The starting design is a nanobody modelled against a bacterial glutaredoxin family protein, lying along an exposed strand of this target.

Target sequence: MPEVTVYTTSTCPWCSKLKSFLKEEGISFTEVNVGEDPEAARRMVKLTGQRSVPVTTIDEQIIIGYDPDGIRAALADVEAGES

Starting nanobody: QVQLQESGGGLVMTGGSLRLSCAVSGRTSSIDTMAWFRQAPGKEREFVSGMLLEGGNTYSADSVKDRFTISRDKTKNTVYLQMNSLKPEDTAVYYCAAGNLGSTVISLNRRRYDYWGQGTQVTVSS

Predicted complex (target, then binder):
């Protein structure tokens, strides 16, 4: 199963919309709220190169911002696998 | 229908700098992400640095992120890789790649990129 992580803040409307999209699609994900944790924010920047939320990682792919189509494409690519 | 042409490779001493260029032509409206990969002899082609063409966000591999910078000249349809503080382990053929991944997606996976240049050799001597 692909490893999906979403970096968010509590006051981010697009983060809320993204989480709703993932739930509606039945996609399991780990949420990392970086808004009240400077250490988590630094880890997000180190891992993803991004300073703004939402950021979604799916294995080797980094999706910046709210992009349901990008998330679907990344999941399809991972699930197709390498043969 | 996208063509990529790398240039700027060559021989340089350890600690030196090079700037690679990737000229993009053809149906450029169909790509949204570009990246540099490199391949050393006997190794797999590996991700170096990538960029979203819209918005300009970038991501670079940990091994190069303090030394290499990807950038773009929007007026010339050209993407650059500025390589500073070069080391012998940076010796490789460097490839420019492009794809339609989604306007917000950068991938470390070479299979996500449909268009590739011919490569340019970078050799860093001690």
């Amino acid at each position: 199963m692909p490893e999906v992580t979403v970096y968010t803040t509590s006051t981010c409307p697009w983060c809320s919309k993204l989480k709703s999209f993932l739930k509606e699609e039945g996609i399991s994900f780990t949420e990392v709220n970086v808004g009240e944790d400077p250490e988590a924010a630094r880890r997000m920047v180190k891992l993803t190169g991004q300073r703004s939320v939402p950021v979604t990682t799916i294995d080797e792919q980094i999706i910046i911002g709210y992009d349901p189509d990008g998330i679907r494409a990344a999941l399809a690519d991972v699930e197709a696998g390498e043969s | 229908q996208v063509q990529l042409q790398e240039s700027g490779g060559g021989l340089v001493m350890t600690g030196g700098s090079l700037r690679l260029s990737c000229a993009v032509s053809g149906r450029t409206s169909s790509i949204d992400t570009m990246a540099w990969f490199r391949q050393a002899p006997g190794k797999e082609r590996e991700f170096v640095s990538g960029m979203l063409l819209e918005g300009g966000n970038t991501y670079s591999a940990d091994s190069v992120k303090d030394r290499f910078t990807i950038s773009r000249d929007k007026t010339k349809n050209t993407v650059y890789l500025q390589m500073n503080s070069l080391k012998p382990e940076d010796t490789a053929v460097y490839y420019c790649a492009a794809g339609n991944l989604g306007s917000t997606v950068i991938s470390l996976n070479r299979r996500r990129y449909d268009y590739w240049g011919q490569g340019t050799q970078v050799t860093v001597s001690s």

Residues are numbered sequentially along each chain, not by an antibody scheme. In the nanobody's CDR3 loop, Thr104, Ile106 and Leu108 form backbone hydrogen bonds with target Ile64, Ile62 and Glu60, respectively. Thr104 also hydrogen-bonds to target Asp67, and Arg112 to target Gln61. In CDR2, Asn57 and Thr58 bond to target Gln50, while Tyr59 rests against target Thr48 and Ile62.

All structures and binding changes here are computed predictions, not observations. Each variant edits the best nanobody so far, called the parent sequence, and is compared with it.

Problem: Would the Ile106 to Leu variant be predicted to bind less well than the parent sequence?

Solution: No, it is predicted to bind better, and it becomes the parent. This CDR3 position keeps its backbone bond to target Ile62, while binder Val105 gains contact with target Gly70. Moving the side chain's branch away from the backbone may let the loop settle closer.

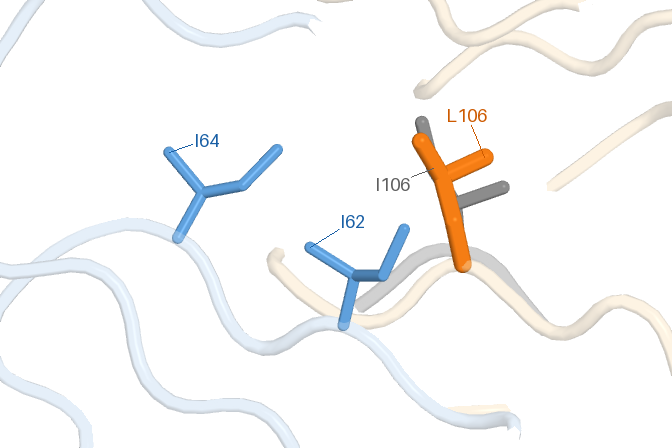
Ile106 to Leu beside target Ile62 and Ile64, with the old side chain gray, the new one orange and target residues blue. These views use one predicted model apiece and draw its polar contacts as dashes; the text follows the consensus of the predictions, so the two can differ.

Problem: Determine whether predicted binding rises after editing Asn109 to Arg.

Solution: No, it falls sharply, and the edit is dropped. In CDR3, Asn109 only grazes target Glu60. Arginine might seem suited to an acidic neighbor, but the variant has no reliable placement, so contacts cannot explain the result.

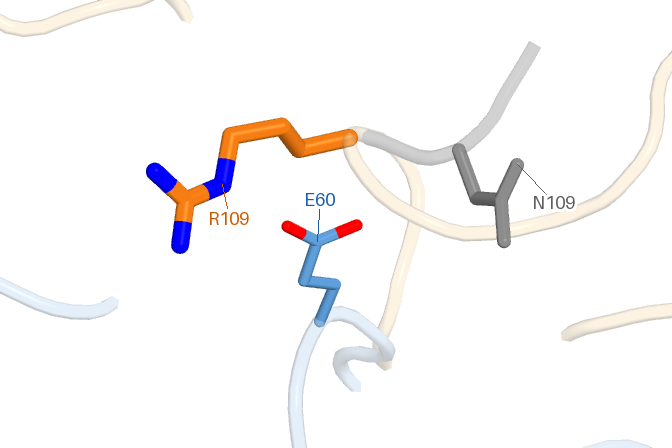
Asn109 to Arg near target Glu60, overlaid on the parent's pose.

Problem: Tell me what Val105 to Thr does to predicted affinity.

Solution: It lowers it greatly, so the parent stands. Val105 lies against target Ile63 and Gly70, and with threonine the binding pose becomes uncertain. In this parent, a hydroxyl may be a poor substitute for a methyl at that nonpolar contact.

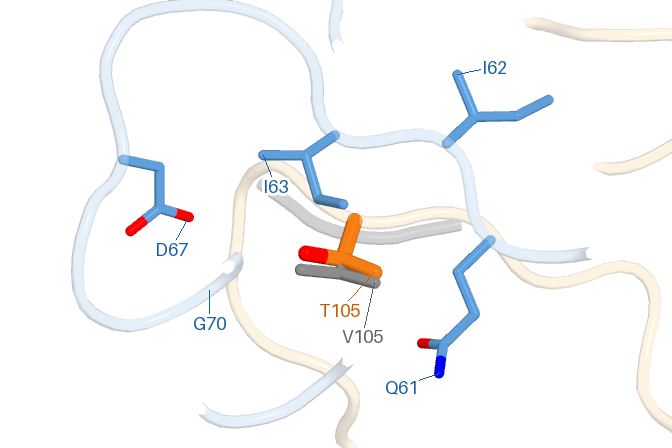
Val105 to Thr near target Ile63 and Gly70.

Problem: Would the variant combining Tyr59 to Val and Asn109 to Arg be expected to bind less well than the parent?

Solution: Yes, far less well, and it is set aside. Tyr59 covers target Thr48 and Ile62, and Asn109 skims target Glu60, but the variant finds no dependable pose. Since Arg109 already fares badly alone, this says little about valine.

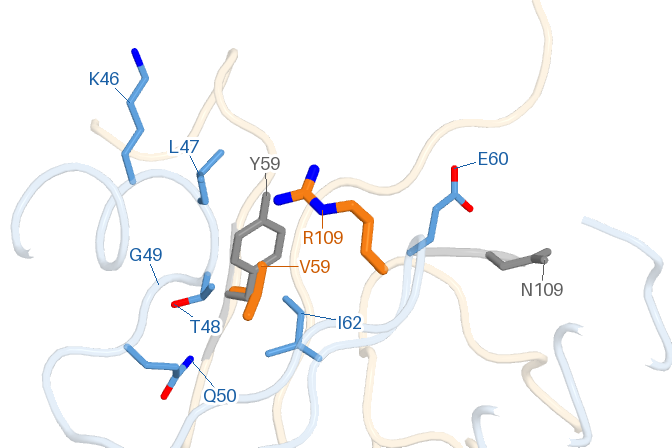
Tyr59 to Val and Asn109 to Arg near target Thr48, Glu60 and Ile62, overlaid on the parent's pose.

Problem: Determine whether modelled binding rises after editing Asn57 to Lys.

Solution: No, it falls steeply, and asparagine stays. Asn57 hydrogen-bonds to target Gln50 and leans on target Ile64, whereas the lysine variant cannot be placed with confidence. A long, charged chain probably cannot reproduce the compact amide's fit.

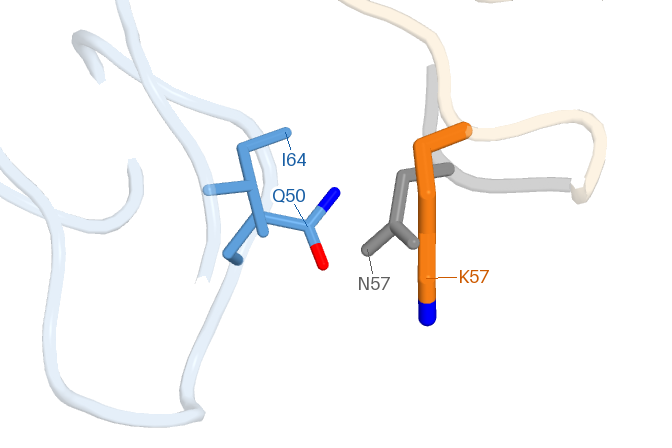
Asn57 to Lys near target Gln50 and Ile64.

Problem: Tell me what Val105 to Leu together with Ser107 to His does to predicted affinity.

Solution: The pair lowers it greatly and is discarded. Val105 meets target Ile63 and Gly70, Ser107 brushes target Glu60 and Gln61, and the variant has no clear pose. Both replacements add bulk beside the target strand, so either could cause crowding.

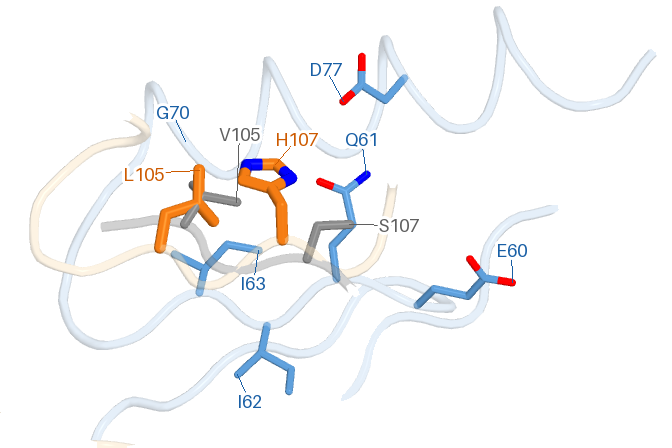
Val105 to Leu and Ser107 to His near target Glu60, Gln61, Ile63 and Gly70.

Problem: Would the variant with Ser103 to Ala and Asn109 to Trp be predicted to bind less well than the parent?

Solution: Yes, much less well, and neither edit is kept. Ser103 in CDR3 has no lasting target contact, and Asn109 only a faint one with target Glu60. With the new pose unresolved, neither edit can be singled out.

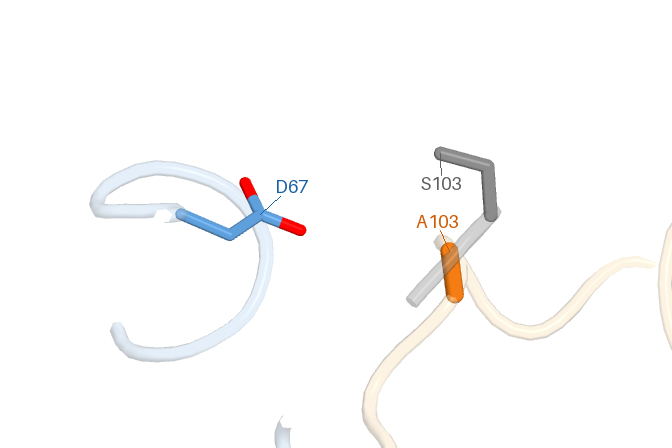
Ser103 to Ala near target Asp67, overlaid on the parent's pose.

Problem: Determine whether predicted binding rises after editing Tyr59 to Val alone.

Solution: Yes, it rises greatly, giving a new parent. Valine retains the contacts with target Thr48 and Ile62. Elsewhere, binder Asn109 gains a hydrogen bond to target Glu60, and binder Val105 eases off target Ile63. A smaller nonpolar group may suit this patch better than a ring, allowing the nanobody to reseat.

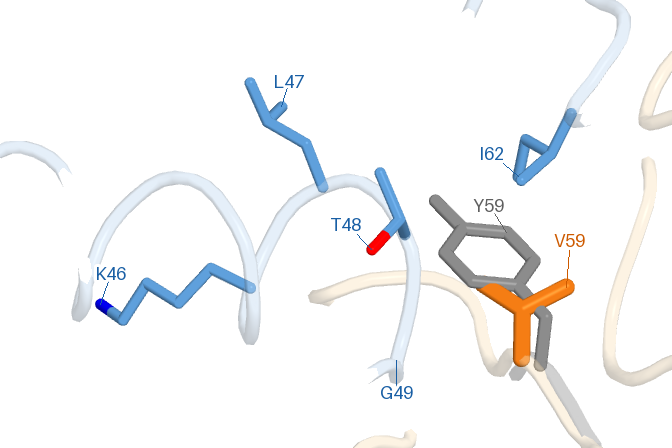
Tyr59 to Val near target Thr48 and Ile62.

Problem: Tell me what Ser107 to Glu does to computed affinity.

Solution: It lowers it sharply, so serine remains. Ser107 lightly touches target Glu60 and Gln61, and the glutamate variant yields no trustworthy pose. Added bulk is a plausible cause, perhaps compounded by repulsion from target Glu60.

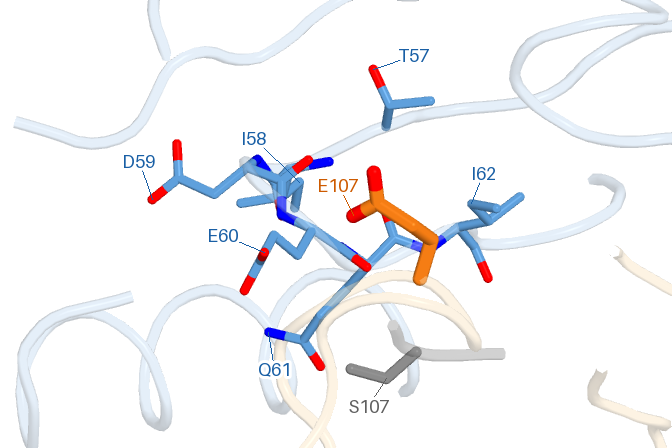
Ser107 to Glu near target Asp59, Glu60 and Gln61, overlaid on the parent's pose.

Problem: Would the variant combining Val105 to Thr and Asn109 to Arg be expected to bind less well than the parent?

Solution: No, it is predicted to bind better, and both edits enter the parent. Thr105, like the valine it replaces, now only skims the target. Arg109 trades asparagine's hydrogen bond to target Glu60 for salt bridges with target Asp59 and Asp77, and lies along target Glu60, Gln61 and Val78. Binder Arg111 gains contact with target Gly81, while binder Leu52 leaves target Ile64 and binder Arg112 loses a salt bridge to target Asp77.

Charge pairing plausibly helps, but context matters, since each edit fares badly alone in an earlier parent. This variant also differs from the unsuccessful Val59 and Arg109 combination only by Thr105, which suggests that arginine needs the threonine here. The contacts do not show why.

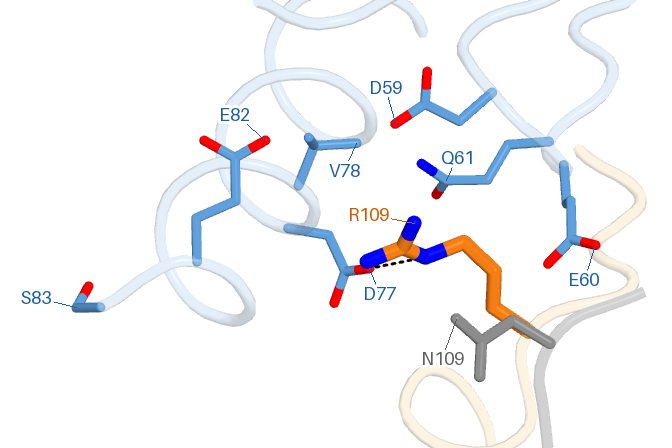
Asn109 to Arg near target Asp59, Glu60, Gln61, Asp77 and Val78.

Problem: Determine whether modelled binding rises after editing Ser107 to Ile.

Solution: No, it falls a long way, and the parent is unchanged. Serine's light touch on target Glu60 and Gln61 gives way to an uncertain pose. Histidine (in a paired edit), glutamate and isoleucine differ chemically but are all larger than serine, suggesting limited room.

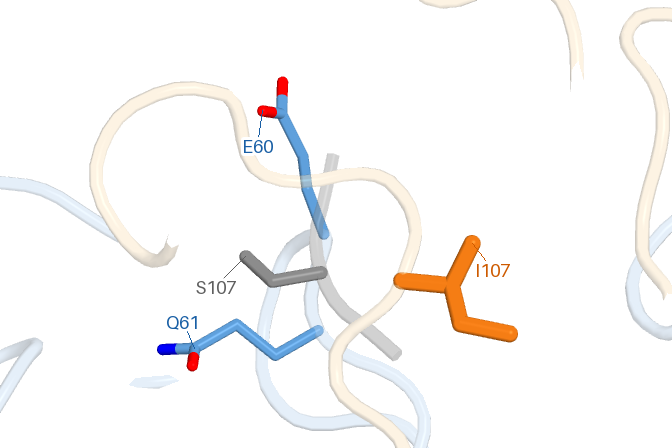
Ser107 to Ile near target Glu60 and Gln61.

Problem: Tell me what Arg112 to Ser does to predicted affinity.

Solution: It leaves it about unchanged, and the parent keeps arginine. Serine loses the hydrogen bond to target Gln61 and only grazes that residue and target Asp77. Binder Arg111 gains a hydrogen bond to the backbone of target Asp77, which may compensate.

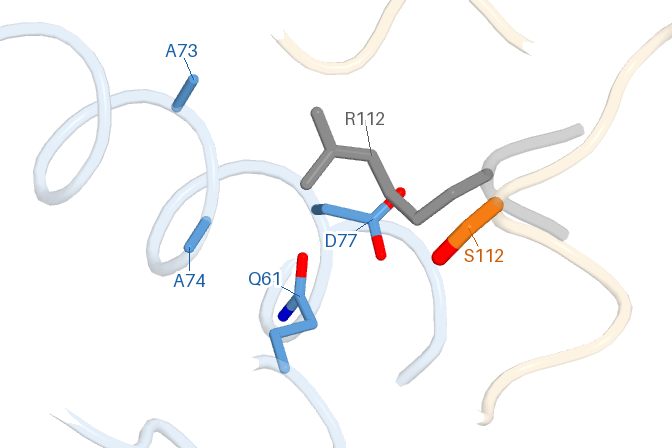
Arg112 to Ser near target Gln61 and Asp77.

Problem: Would the Leu106 to Met variant be predicted to bind less well than the parent?

Solution: Yes, far less well, so leucine stays. Leu106 makes a backbone bond to target Ile62, and with methionine no convincing pose emerges. That bond does not explain the preference, though leucine's shape may support the loop better than either methionine's or isoleucine's.

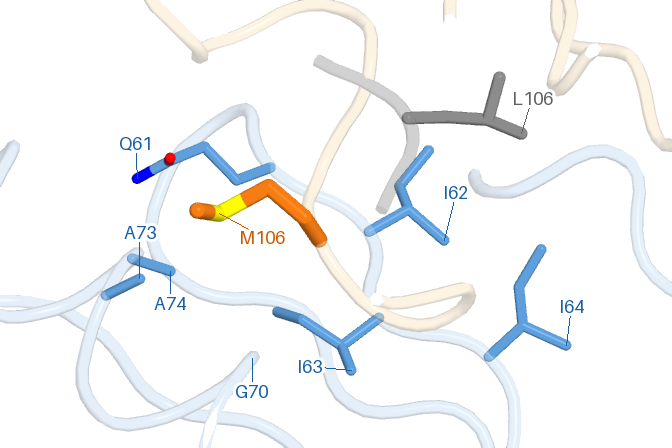
Leu106 to Met near target Ile62 and Ile64, overlaid on the parent's pose.

Problem: Determine whether computed binding rises after editing Arg112 to Lys.

Solution: No, it falls sharply, and the edit is rejected. Lysine gives up target Gln61 and forms a salt bridge with target Asp77. Binder Arg109 loses its own bridge to that aspartate and pairs with target Glu60, while binder Arg111 leaves target Gly81. Since serine is tolerated, the likely cost is lysine disturbing the neighboring arginines, rather than the missing hydrogen bond.

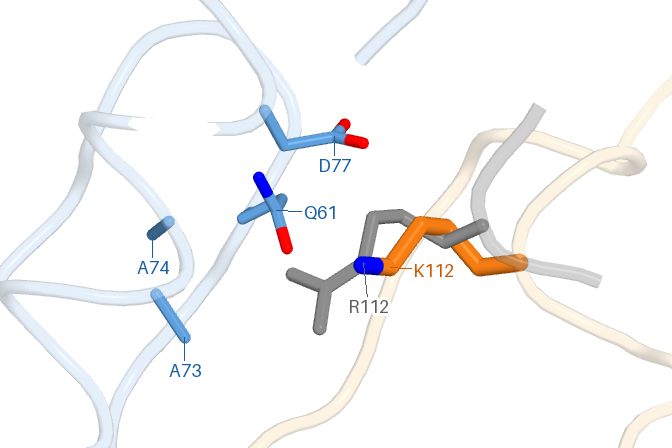
Arg112 to Lys near target Gln61 and Asp77.

Problem: Tell me what Asn57 to Ser together with Arg111 to Ala does to predicted affinity.

Solution: The pair lowers it greatly and is not kept. Ser57 loses the hydrogen bond to target Gln50 and scarcely reaches target Ile64. Ala111 gives up a salt bridge with target Asp77 and contacts with target Ala80 and Gly81, although binder Arg112 now pairs with that aspartate. Either loss could be responsible.

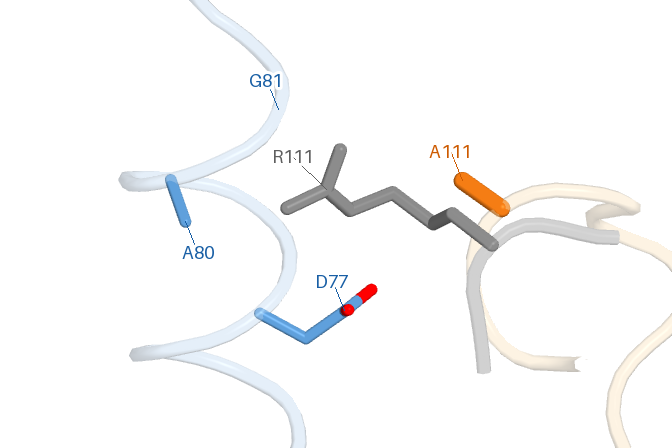
Arg111 to Ala near target Asp77, Ala80 and Gly81.

Problem: Would the Thr105 to Leu variant be expected to bind less well than the parent?

Solution: Yes, much less well, and threonine remains. Thr105 brushes target Ile62, Ile63 and Gly70, while the leucine variant has no settled pose. Both variants containing Leu105 fare badly, so this spot probably needs something smaller, branched close to the backbone.

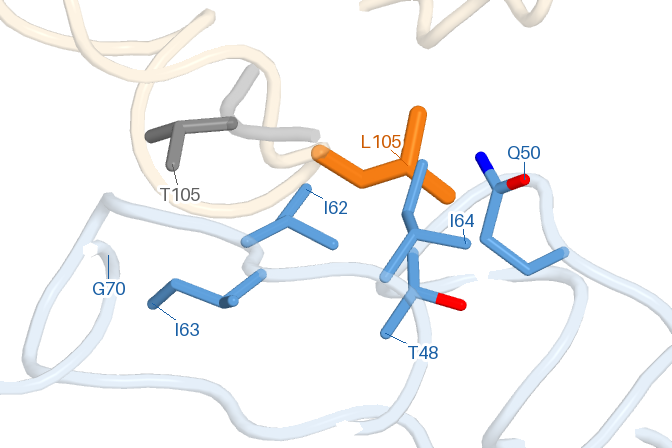
Thr105 to Leu near target Ile62, Ile63 and Gly70, overlaid on the parent's pose.

Problem: Determine whether predicted binding rises after editing Thr104 to Leu.

Solution: No, it falls steeply, and the parent stands. Leucine keeps the backbone bond to target Ile64 but touches target Asp67 without hydrogen-bonding to it. Binder Asn57 and Thr58 lose their bonds to target Gln50, and binder Lys65 contacts target Lys46 as binder Asp62 loses its salt bridge there. The threonine hydroxyl may therefore help position the whole interface.

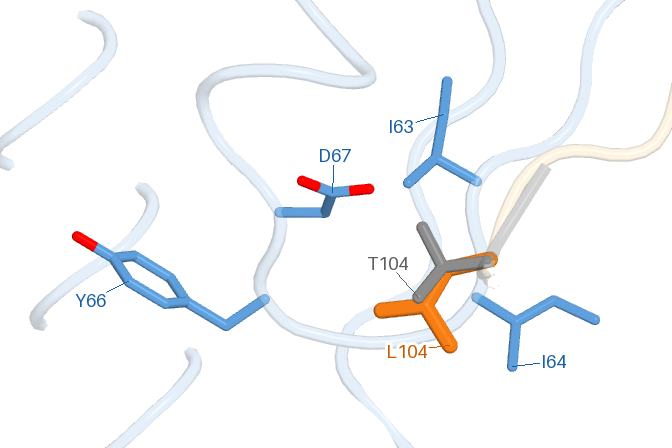
Thr104 to Leu near target Ile64 and Asp67.

Problem: Tell me what Val59 to Gln does to modelled affinity.

Solution: It lowers it, and valine is retained. Glutamine still meets target Thr48 and Ile62 and adds hydrogen bonds to the backbone of target Lys46 and Leu47. These may not repay the cost of stripping water from an amide at a partly nonpolar patch.

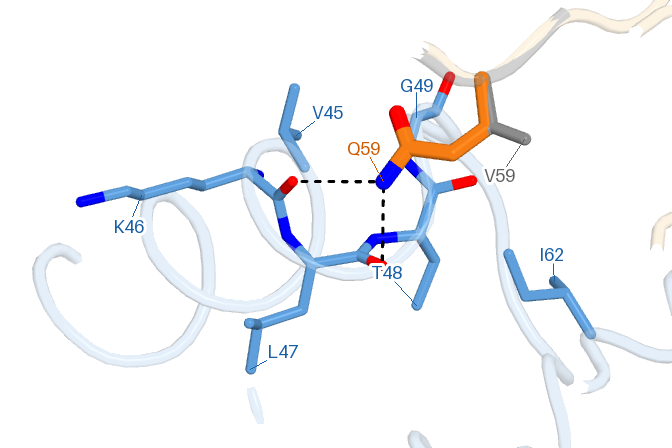
Val59 to Gln near target Lys46, Leu47, Thr48 and Ile62.

Problem: Would the Arg111 to Tyr variant be predicted to bind less well than the parent?

Solution: Yes, far less well, and arginine stays. Arg111 forms a salt bridge with target Asp77 and lies against Ala80 and Gly81 in the same helix, whereas the tyrosine variant cannot be reliably positioned. As with the alanine-containing variant, losing the positive charge is a plausible cause.

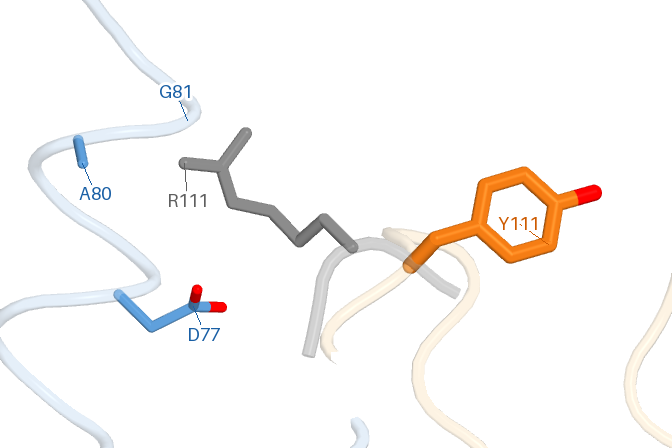
Arg111 to Tyr near target Asp77, Ala80 and Gly81, overlaid on the parent's pose.

The best design overall carries Tyr59 to Val, Val105 to Thr, Ile106 to Leu and Asn109 to Arg. It has a confidently modelled interface and is predicted to bind far better than the start.

Final nanobody: QVQLQESGGGLVMTGGSLRLSCAVSGRTSSIDTMAWFRQAPGKEREFVSGMLLEGGNTVSADSVKDRFTISRDKTKNTVYLQMNSLKPEDTAVYYCAAGNLGSTTLSLRRRRYDYWGQGTQVTVSS

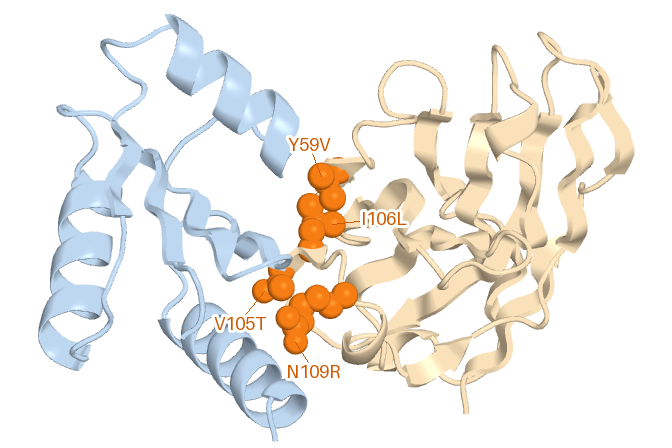
The whole final complex, with the target pale blue, the binder pale orange and side chains that differ from the start as orange spheres.

The predictions favor a CDR3 whose positions 104, 106 and 108 pair through their backbone with target Ile64, Ile62 and Glu60. Along it, they prefer Thr104 for its bond to target Asp67, a compact residue at 105, leucine at 106 and a small serine at 107. In CDR2, they favor Asn57 and Thr58 bonding to target Gln50 and a small, nonpolar Val59 against target Thr48 and Ile62, with framework Asp62 pairing with target Lys46.

The target's acidic Asp59 and Asp77 are best met by binder Arg109 and Arg111, though Arg109 is favored only alongside Thr105 and Val59. Binder position 112 accepts arginine or serine. The predictions argue against extra bulk at binder positions 105 and 107, lysine at 57 or 112, tyrosine or glutamine at 59, leucine at 104, methionine at 106 and tyrosine at 111.